# Editing a minibinder against 8-oxo-dGTP diphosphatase

Our target is 8-oxo-dGTP diphosphatase: MPEPESSEHGLTLVGIGIIQRADQFLIRVRPEGTVYAGYWEFPGGKCEPGETPEQTTARECLEETGLEVAVRKPRRVIEHVYPHGRVKLFFFDCTPIDLVVEPAAEHGCRWVKAEELRLYRFPEANEVIIEQLVAETDDSSDRDEFD

We start from this minibinder: QDPITEARIAFFTYQFDTVAELGITDPEDLRAAAEIGKAMLKVIWKYEKLAQESGGKLSKKQEAEFLAEAGAVAQQLADLFKEIEKAQQ

Backbone model:
């Protein structure tokens, strides 16, 4: 009996950057010719061979926004099944290396406050992240003083 | 655990939290911090490349060298933030 060789169903690894500057998050419009063209997304993409999700996230943020970012701590990992495969989405908190640099104009980027994120249409897989960001920002408080 | 990943998270979390806590908005201060951040990325990239060439892990010697180089950059950032904080007082 031959051993099955068909277990190569691709688990696609995706790195996604939640880029934050002060109280704003960077989103971009999905380009023409892609699935969900005209929807908004956080920058990200598929891992290349030999990349960690962190490395992917930094590379894709630079490519898709023009911003060099520091990839900070992982925020969330989501597995999702699409009609054509399984995807593991790694979301990372990120910050621009240089806070005075703006995204390149050609990338269709927009800085938005957490409470404004719901005004934009995202793919459904992202809804849990949107709600997480909104809830965290709404609940942030200046009650505690730092020394 | 991977020392490069640990250092990246620690360094840039410290940077993010401290910029927010001190309320740093002066463009010259932000650019000074950015240059130090770029120096850290260069160290990280150098050692990620060495690890990749060595089967995915640093040797003990390479790890010690990484921690020394990354530590020096981290000290630069801490010193910058001390100076910024003093200037605010």
């Amino acid at each position: 009996m031959p051993e099955p060789e068909s277990s190569e169903h691709g688990l696609t690894l995706v790195g996604i950057g939640i880029i934050q500057r002060a109280d704003q998050f960077l989103i971009r419009v999905r380009p023409e010719g892609t699935v969900y063209a005209g929807y908004w997304e956080f920058p990200g993409g598929k891992c290349e061979p030999g990349e960690t999700p962190e490395q992917t996230t930094a590379r894709e943020c630079l490519e898709e926004t023009g911003l060099e970012v520091a990839v900070r701590k992982p925020r969330r990992v989501i597995e999702h099944v699409y009609p054509h495969g399984r995807v593991k989405l790694f979301f990372f908190d990120c910050t621009p290396i240089d806070l005075v640099v703006e995204p390149a104009a050609e990338h269709g980027c927009r800085w938005v406050k957490a409470e404004e994120l719901r005004l934009y249409r995202f793919p459904e897989a992202n809804e849990v992240i949107i709600e997480q960001l909104v809830a965290e920002t709404d609940d942030s408080s200046d009650r505690d003083e730092f020394d | 655990q991977d020392p490069i990943t640990e250092a990246r998270i620690a360094f840039f979390t410290y940077q993010f939290d401290t910029v927010a806590e001190l309320g740093i908005t002066d463009p010259e201060d932000l650019r000074a911090a950015a240059e130090i951040g770029k120096a850290m990325l260069k160290v990280i990239w150098k050692y990620e490349k060495l690890a990749q060439e060595s089967g995915g892990k640093l040797s003990k010697k390479q790890e010690a060298e990484f921690l020394a180089e990354a530590g020096a950059v981290a000290q630069q950032l801490a010193d910058l933030f001390k100076e910024i904080e003093k200037a605010q007082q």

Every structure and outcome here is a computed prediction, plausible but unverified by measurement.

## E48V

Let's begin on the binder's second helix, where Glu48 forms a hydrogen bond with the target's Gln55. Introducing E48V into the binder greatly decreases its predicted affinity for the target.

The variant has no reliable placement, so we cannot read its contacts. Valine is short and its side chain cannot hydrogen bond, so losing the link to Gln55 is a likely cause. The starting design remains the template, meaning the best design so far, on which each variant is built and against which it is judged.

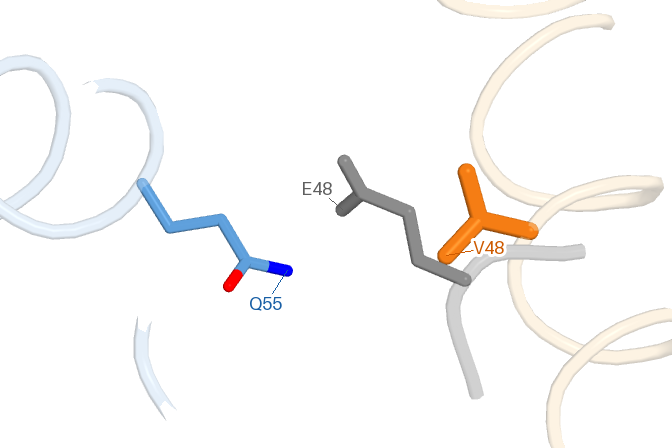
E48V beside the target's Gln55, with the old side chain in gray, the new one in orange and the target in blue. In every panel, a dashed line is a polar contact in that particular model; only those that persist from model to model count as bonds in the text.

## F16Y

On the binder's first helix, Phe16 rests against the target's Gln20 and Arg72. Per the model, F16Y probably impairs recognition of the target.

The bound arrangement becomes uncertain. Tyrosine adds only a hydroxyl, which may lack room here or be buried without a partner. We keep phenylalanine.

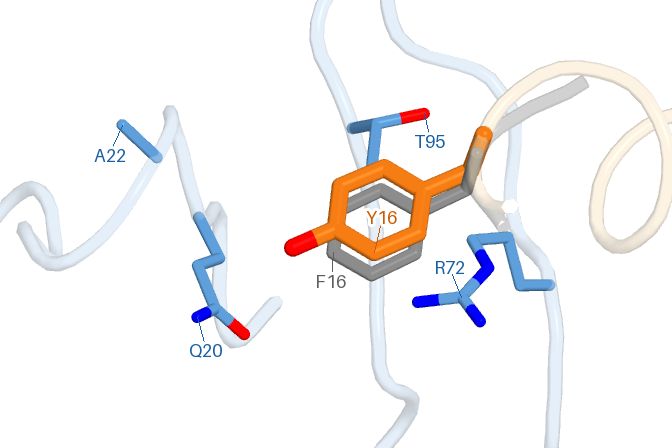
F16Y among the target's Gln20, Ala22, Arg72 and Thr95.

## R8N, R31N and L41M

Now three binder residues change together. Arg8 grazes the target's Glu54 and Val71, Arg31 brushes its Asp98 and Val100, and Leu41 lies against its Glu68 and Ile97. Once R8N, R31N and L41M are introduced, the design is predicted to become a much weaker binder.

No dependable complex emerges. Removing two positive charges could matter, as could swapping leucine for the more flexible methionine, but we cannot separate these effects. The template stands.

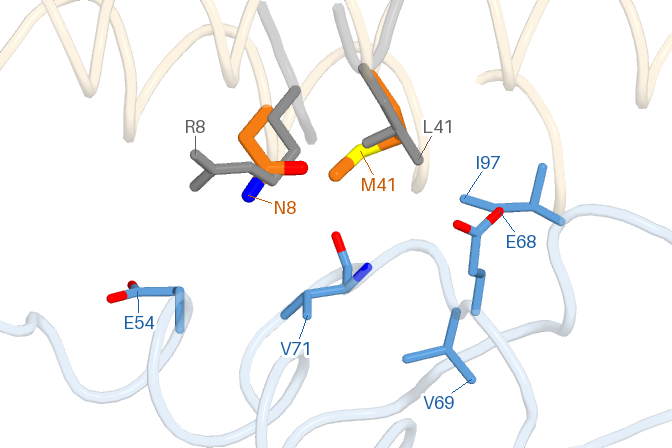
R8N and L41M with the target's Glu54, Glu68, Val71 and Ile97.

## A33L

Ala33, on the binder's second helix, has no consistent contact with the target. The likely effect of A33L is that binding gets much stronger.

Leu33 has no consistent contact either, so the contacts do not explain the gain. Perhaps the larger hydrophobic side chain steadies the binder's own helices. This variant becomes the template.

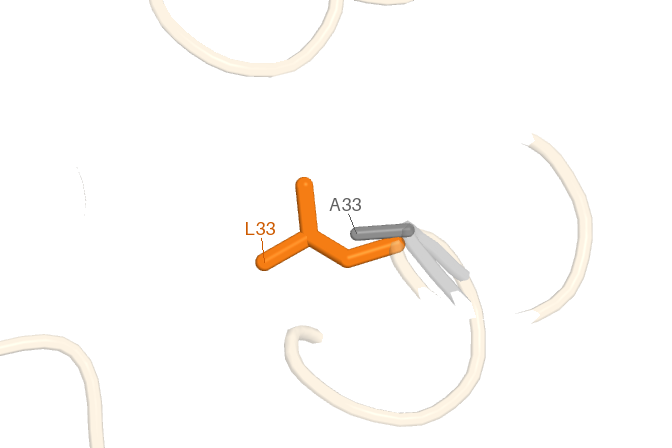
A33L on the binder, with no target residue near enough to be drawn.

## L30F

One turn back along that helix, the binder's Leu30 leans on Leu99 and Val100 in a target loop. Introducing L30F leaves the predicted affinity essentially unchanged.

Phenylalanine meets the same two residues. This greasy patch seems to accept either hydrophobic side chain without rewarding the extra size, so leucine stays.

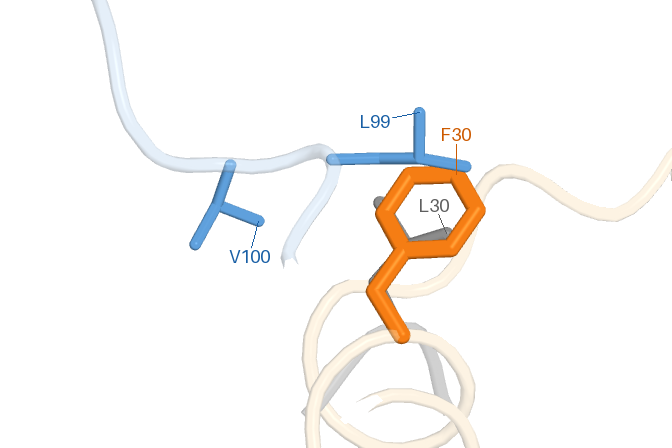
L30F next to the target's Leu99 and Val100.

## F12L

In the template, Phe12 on the first helix sits against the target's Ala70, Arg72 and Ile97. Per the model, F12L probably impairs recognition severely.

The binder can no longer be placed with confidence. Leucine is still hydrophobic, which suggests that this spot needs the reach and flat face of the ring. We retain Phe12.

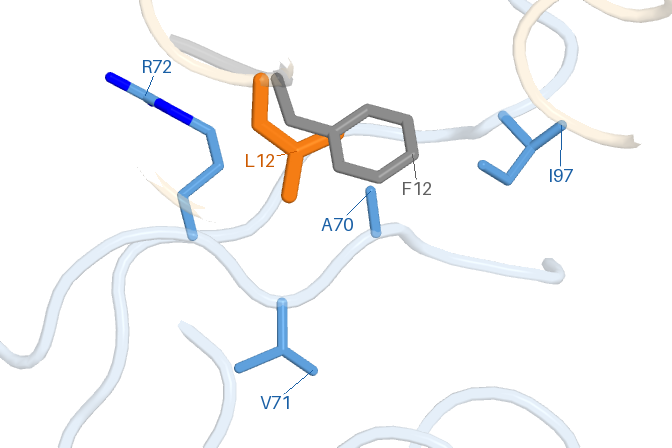
F12L laid onto the template's pose, with the target's Ala70, Val71, Arg72 and Ile97.

## T13S, F16L and L41F

Here the binder's Thr13 just reaches the target's Arg72, while Phe16 contacts the target's Gln20 and Arg72, and Leu41 its Ile97. With T13S, F16L and L41F in place, the design is expected to bind far more weakly.

Its position on the target is unresolved. Losing the ring at position 16 is one possible cause, but none of these substitutions is tested alone. None is carried forward.

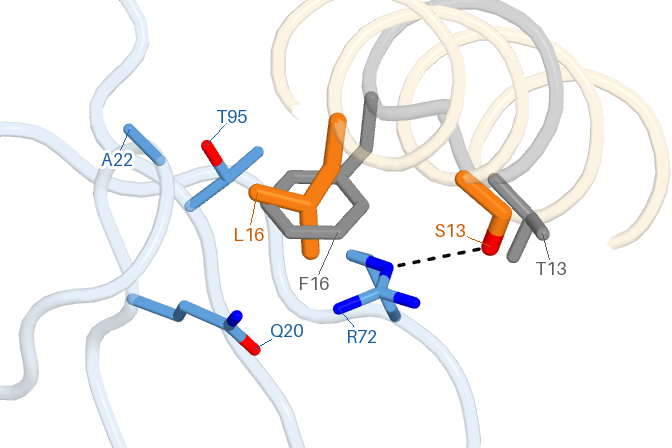
F16L and T13S near the target's Gln20, Ala22, Arg72 and Thr95.

## G37I

Gly37, on the binder's second helix, makes glancing contact with the target's Ile97. The likely effect of G37I is that binding gets much weaker.

The new isoleucine does press against Ile97, but notice the cost. The binder's Phe12 loses its own contact with that residue, and the binder's Arg8 loses a salt bridge to the target's Glu54. The added bulk probably wedges the surfaces apart, so glycine stays.

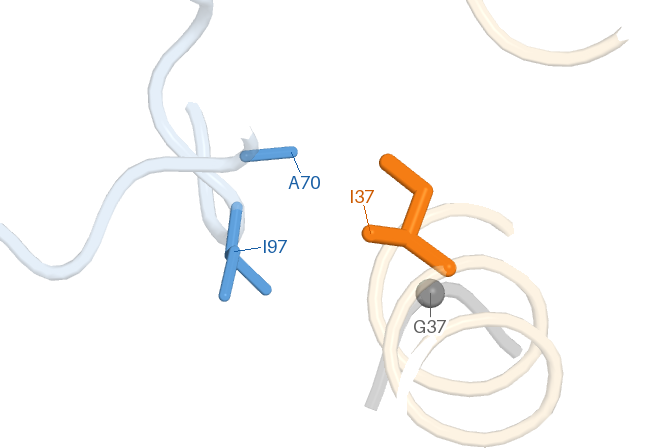
G37I facing the target's Ala70 and Ile97.

## R8D

In the current template, Arg8 both pairs with the target's Glu54 and donates a hydrogen bond to the target's backbone at Val71. Introducing R8D sharply decreases the computed affinity.

There is no trustworthy bound structure to inspect. Aspartate cannot donate that hydrogen bond and would put a negative charge near the glutamate, so it presumably forfeits both interactions. We keep arginine.

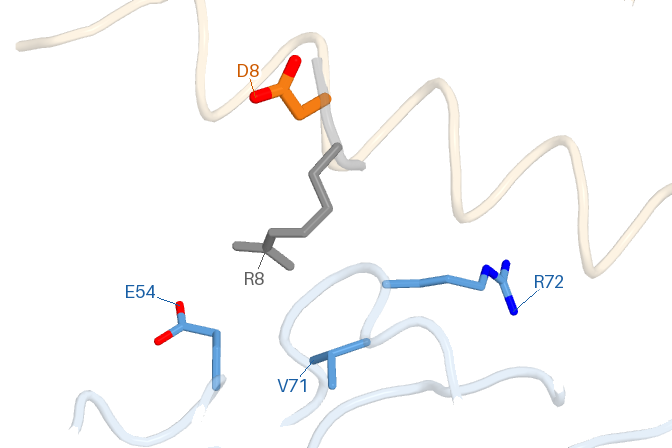
R8D overlaid on the template's pose, beside the target's Glu54, Val71 and Arg72.

## T13D, A20E and L41A

On the binder, Thr13 lightly touches the target's Arg72, Ala20 has no regular partner, and Leu41 rests on the target's Ile97. Per the model, combining T13D, A20E and L41A probably enhances recognition.

Asp13 now forms a salt bridge with the target's Arg72, and so does the binder's unedited Asp17. Glu20 makes no lasting contact, and Ala41 only skims the target's Glu68 and Ile97. The binder's rings change partners too: Phe16 trades the target's Gln20 for Leu99, and Phe12 loses its packing against Arg72 and Ile97.

The two salt bridges plausibly outweigh the lost packing, though this variant cannot credit any single edit. All three enter the template.

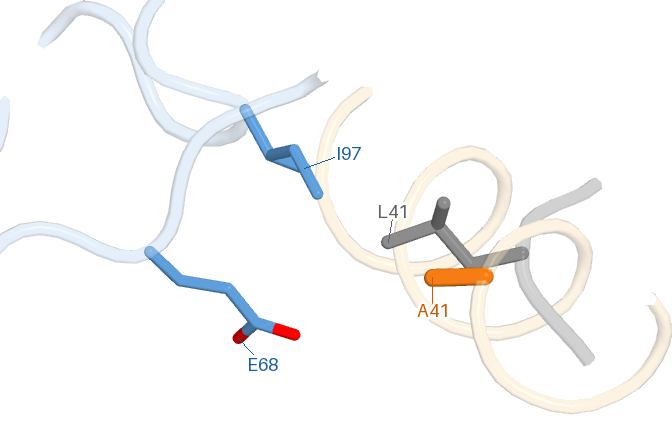
L41A beside the target's Glu68 and Ile97.

## A34N

The binder's Ala34, on the second helix, lies against Asp98 in the target's loop. Once A34N is introduced, the design becomes a far weaker binder in the model.

No convincing docking remains. Asparagine is larger, more polar and less suited to a helix, and it may not fit where a methyl group does. The template is unchanged.

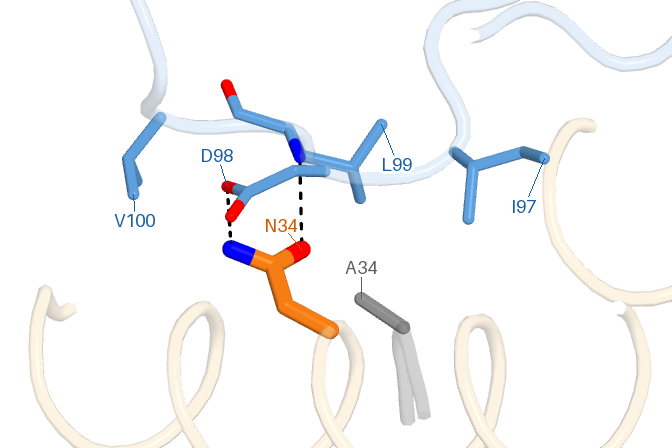
A34N along the target's Ile97, Asp98, Leu99 and Val100.

## A41L

The template's Ala41 scarcely reaches the target's Glu68 and Ile97, and A41L returns it to leucine. The likely effect is that binding gets stronger.

Leu41 packs against both residues, and the binder's Phe12 and Lys38 gain contact with the target's Ile97. Leucine seems to complete a cluster around that side chain. This also implies that the earlier gain comes from T13D, A20E or both, in spite of L41A. We take this variant as the template.

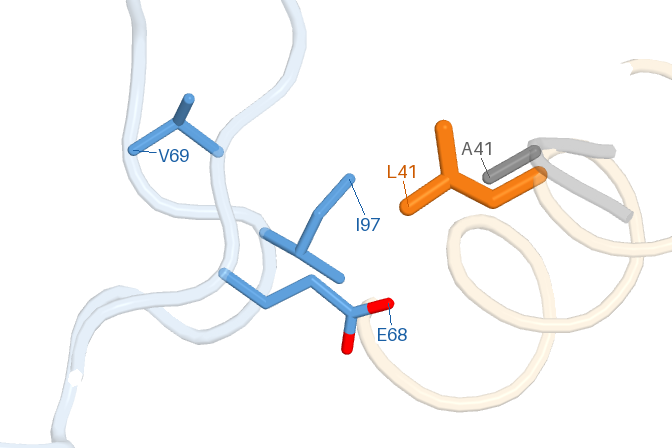
A41L with the target's Glu68, Val69 and Ile97.

## R31E

The binder's Arg31 has only marginal contact with the target's Asp98. Introducing R31E reverses its charge and leaves the predicted affinity about the same.

Glu31 finds no steady partner. This position probably lies too far out on the rim for its charge to matter much. The template keeps arginine.

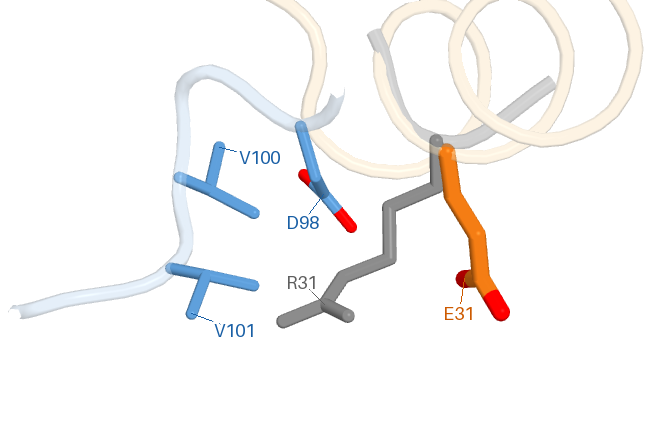
R31E near the target's Asp98, Val100 and Val101.

## L41Y

Back at binder position 41, leucine sits against the target's Glu68 and Ile97. Per the model, L41Y probably leaves recognition intact, with no clear gain.

Tyrosine contacts the target's Ala70 and Ile97 and hydrogen bonds to its backbone at Val71. Meanwhile, the binder's Phe12 and Lys38 lose their packing against Ile97. Gains and losses appear to cancel, and leucine stays.

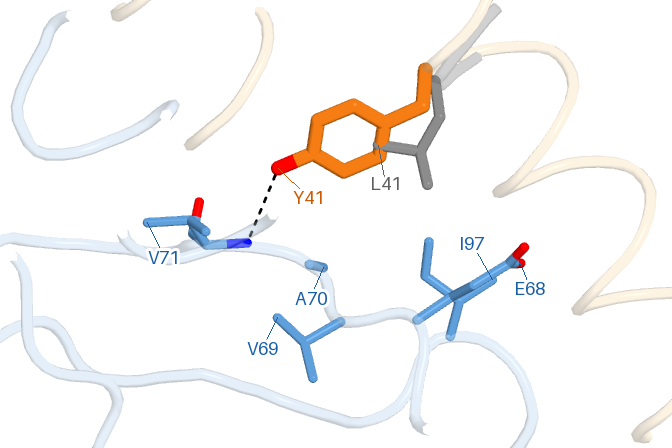
L41Y among the target's Glu68, Ala70, Val71 and Ile97.

## A34N with Leu41 present

In this template, Ala34 touches the target's Ile97 as well as Asp98. Once A34N is introduced here, the design is predicted to bind much more weakly.

Again the binder has no reliable placement. Seeing this with either alanine or leucine at position 41 suggests a problem local to position 34, so we keep Ala34.

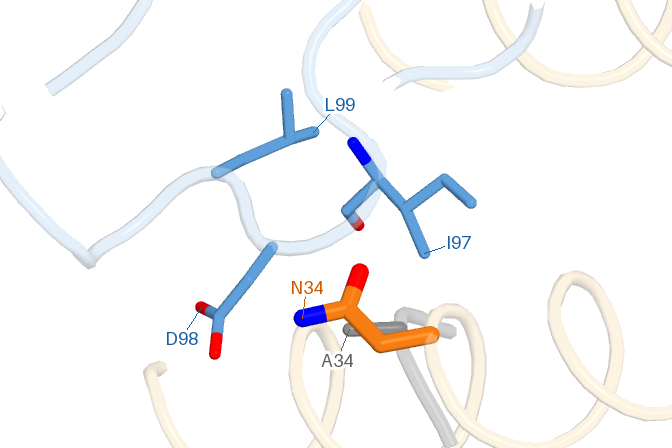
A34N beside the target's Ile97, Asp98 and Leu99.

## F12W, D13P and F16Y

These edits all fall on the binder's first helix. Phe12 contacts the target's Ala70 and Ile97, Asp13 pairs with its Arg72, and Phe16 lies against its Arg72, Thr95 and Leu99. The likely effect of F12W, D13P and F16Y together is that binding gets far weaker.

The complex is too uncertain to give contacts. Proline removes a bridging charge and may kink the helix, tryptophan may crowd its site, and F16Y alone is unfavorable in the starting design. Any of them could contribute, and none is kept.

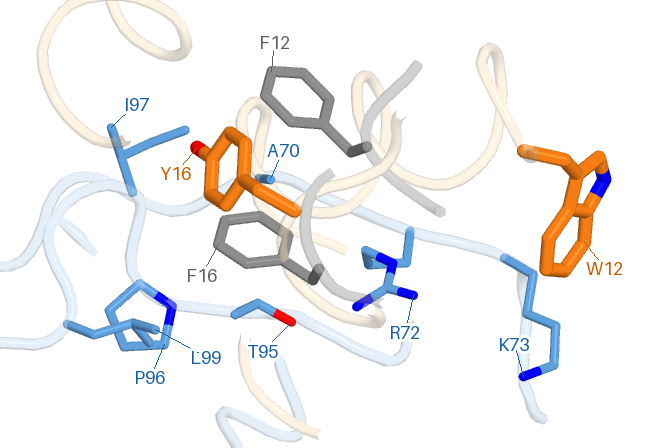
F12W and F16Y laid onto the template's pose, with target residues including Ala70, Arg72, Thr95, Ile97 and Leu99.

## What this target wants

The best design overall carries T13D, A20E and A33L, and is predicted to bind far better than the start, with a confidently modelled interface: QDPITEARIAFFDYQFDTVEELGITDPEDLRALAEIGKAMLKVIWKYEKLAQESGGKLSKKQEAEFLAEAGAVAQQLADLFKEIEKAQQ

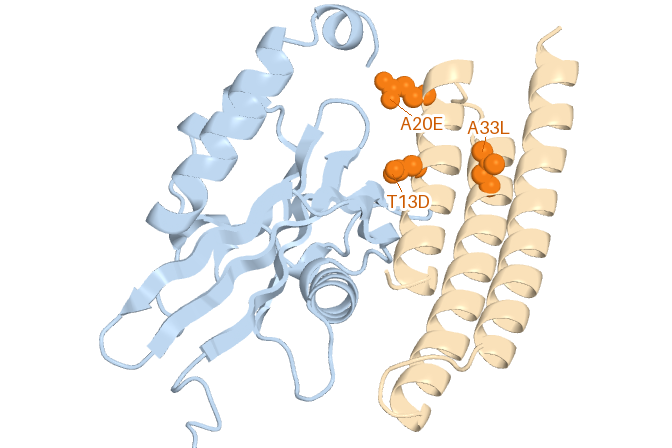
The final complex, with the target in pale blue, the binder in pale orange and the side chains from T13D, A20E and A33L as orange spheres.

So what do we take away? The predictions favor a hydrophobic center around the target's Ile97, built from the binder's Phe12, Ala34, Leu41 and Lys38, the last presumably through its carbon chain. Nearby, they favor phenylalanine at binder position 16, against the target's Arg72, Thr95 and Leu99, and leucine or phenylalanine at 30, against its Val100. Tyrosine is tolerated at 41, and leucine at 33 helps without steady target contact.

Around that center, the predictions favor matched polar partners: the binder's Arg8 for the target's Glu54 and Val71 backbone, Asp13 and Asp17 for its Arg72, and Glu48 for its Gln55. The binder's Ile9 also rests on the target's Lys73, though no variant tests it.

They argue against bulk at binder positions 34 and 37, leucine at 12, tyrosine at 16, a negative charge at 8 and valine at 48. And they suggest weighing every new contact against the ones it displaces.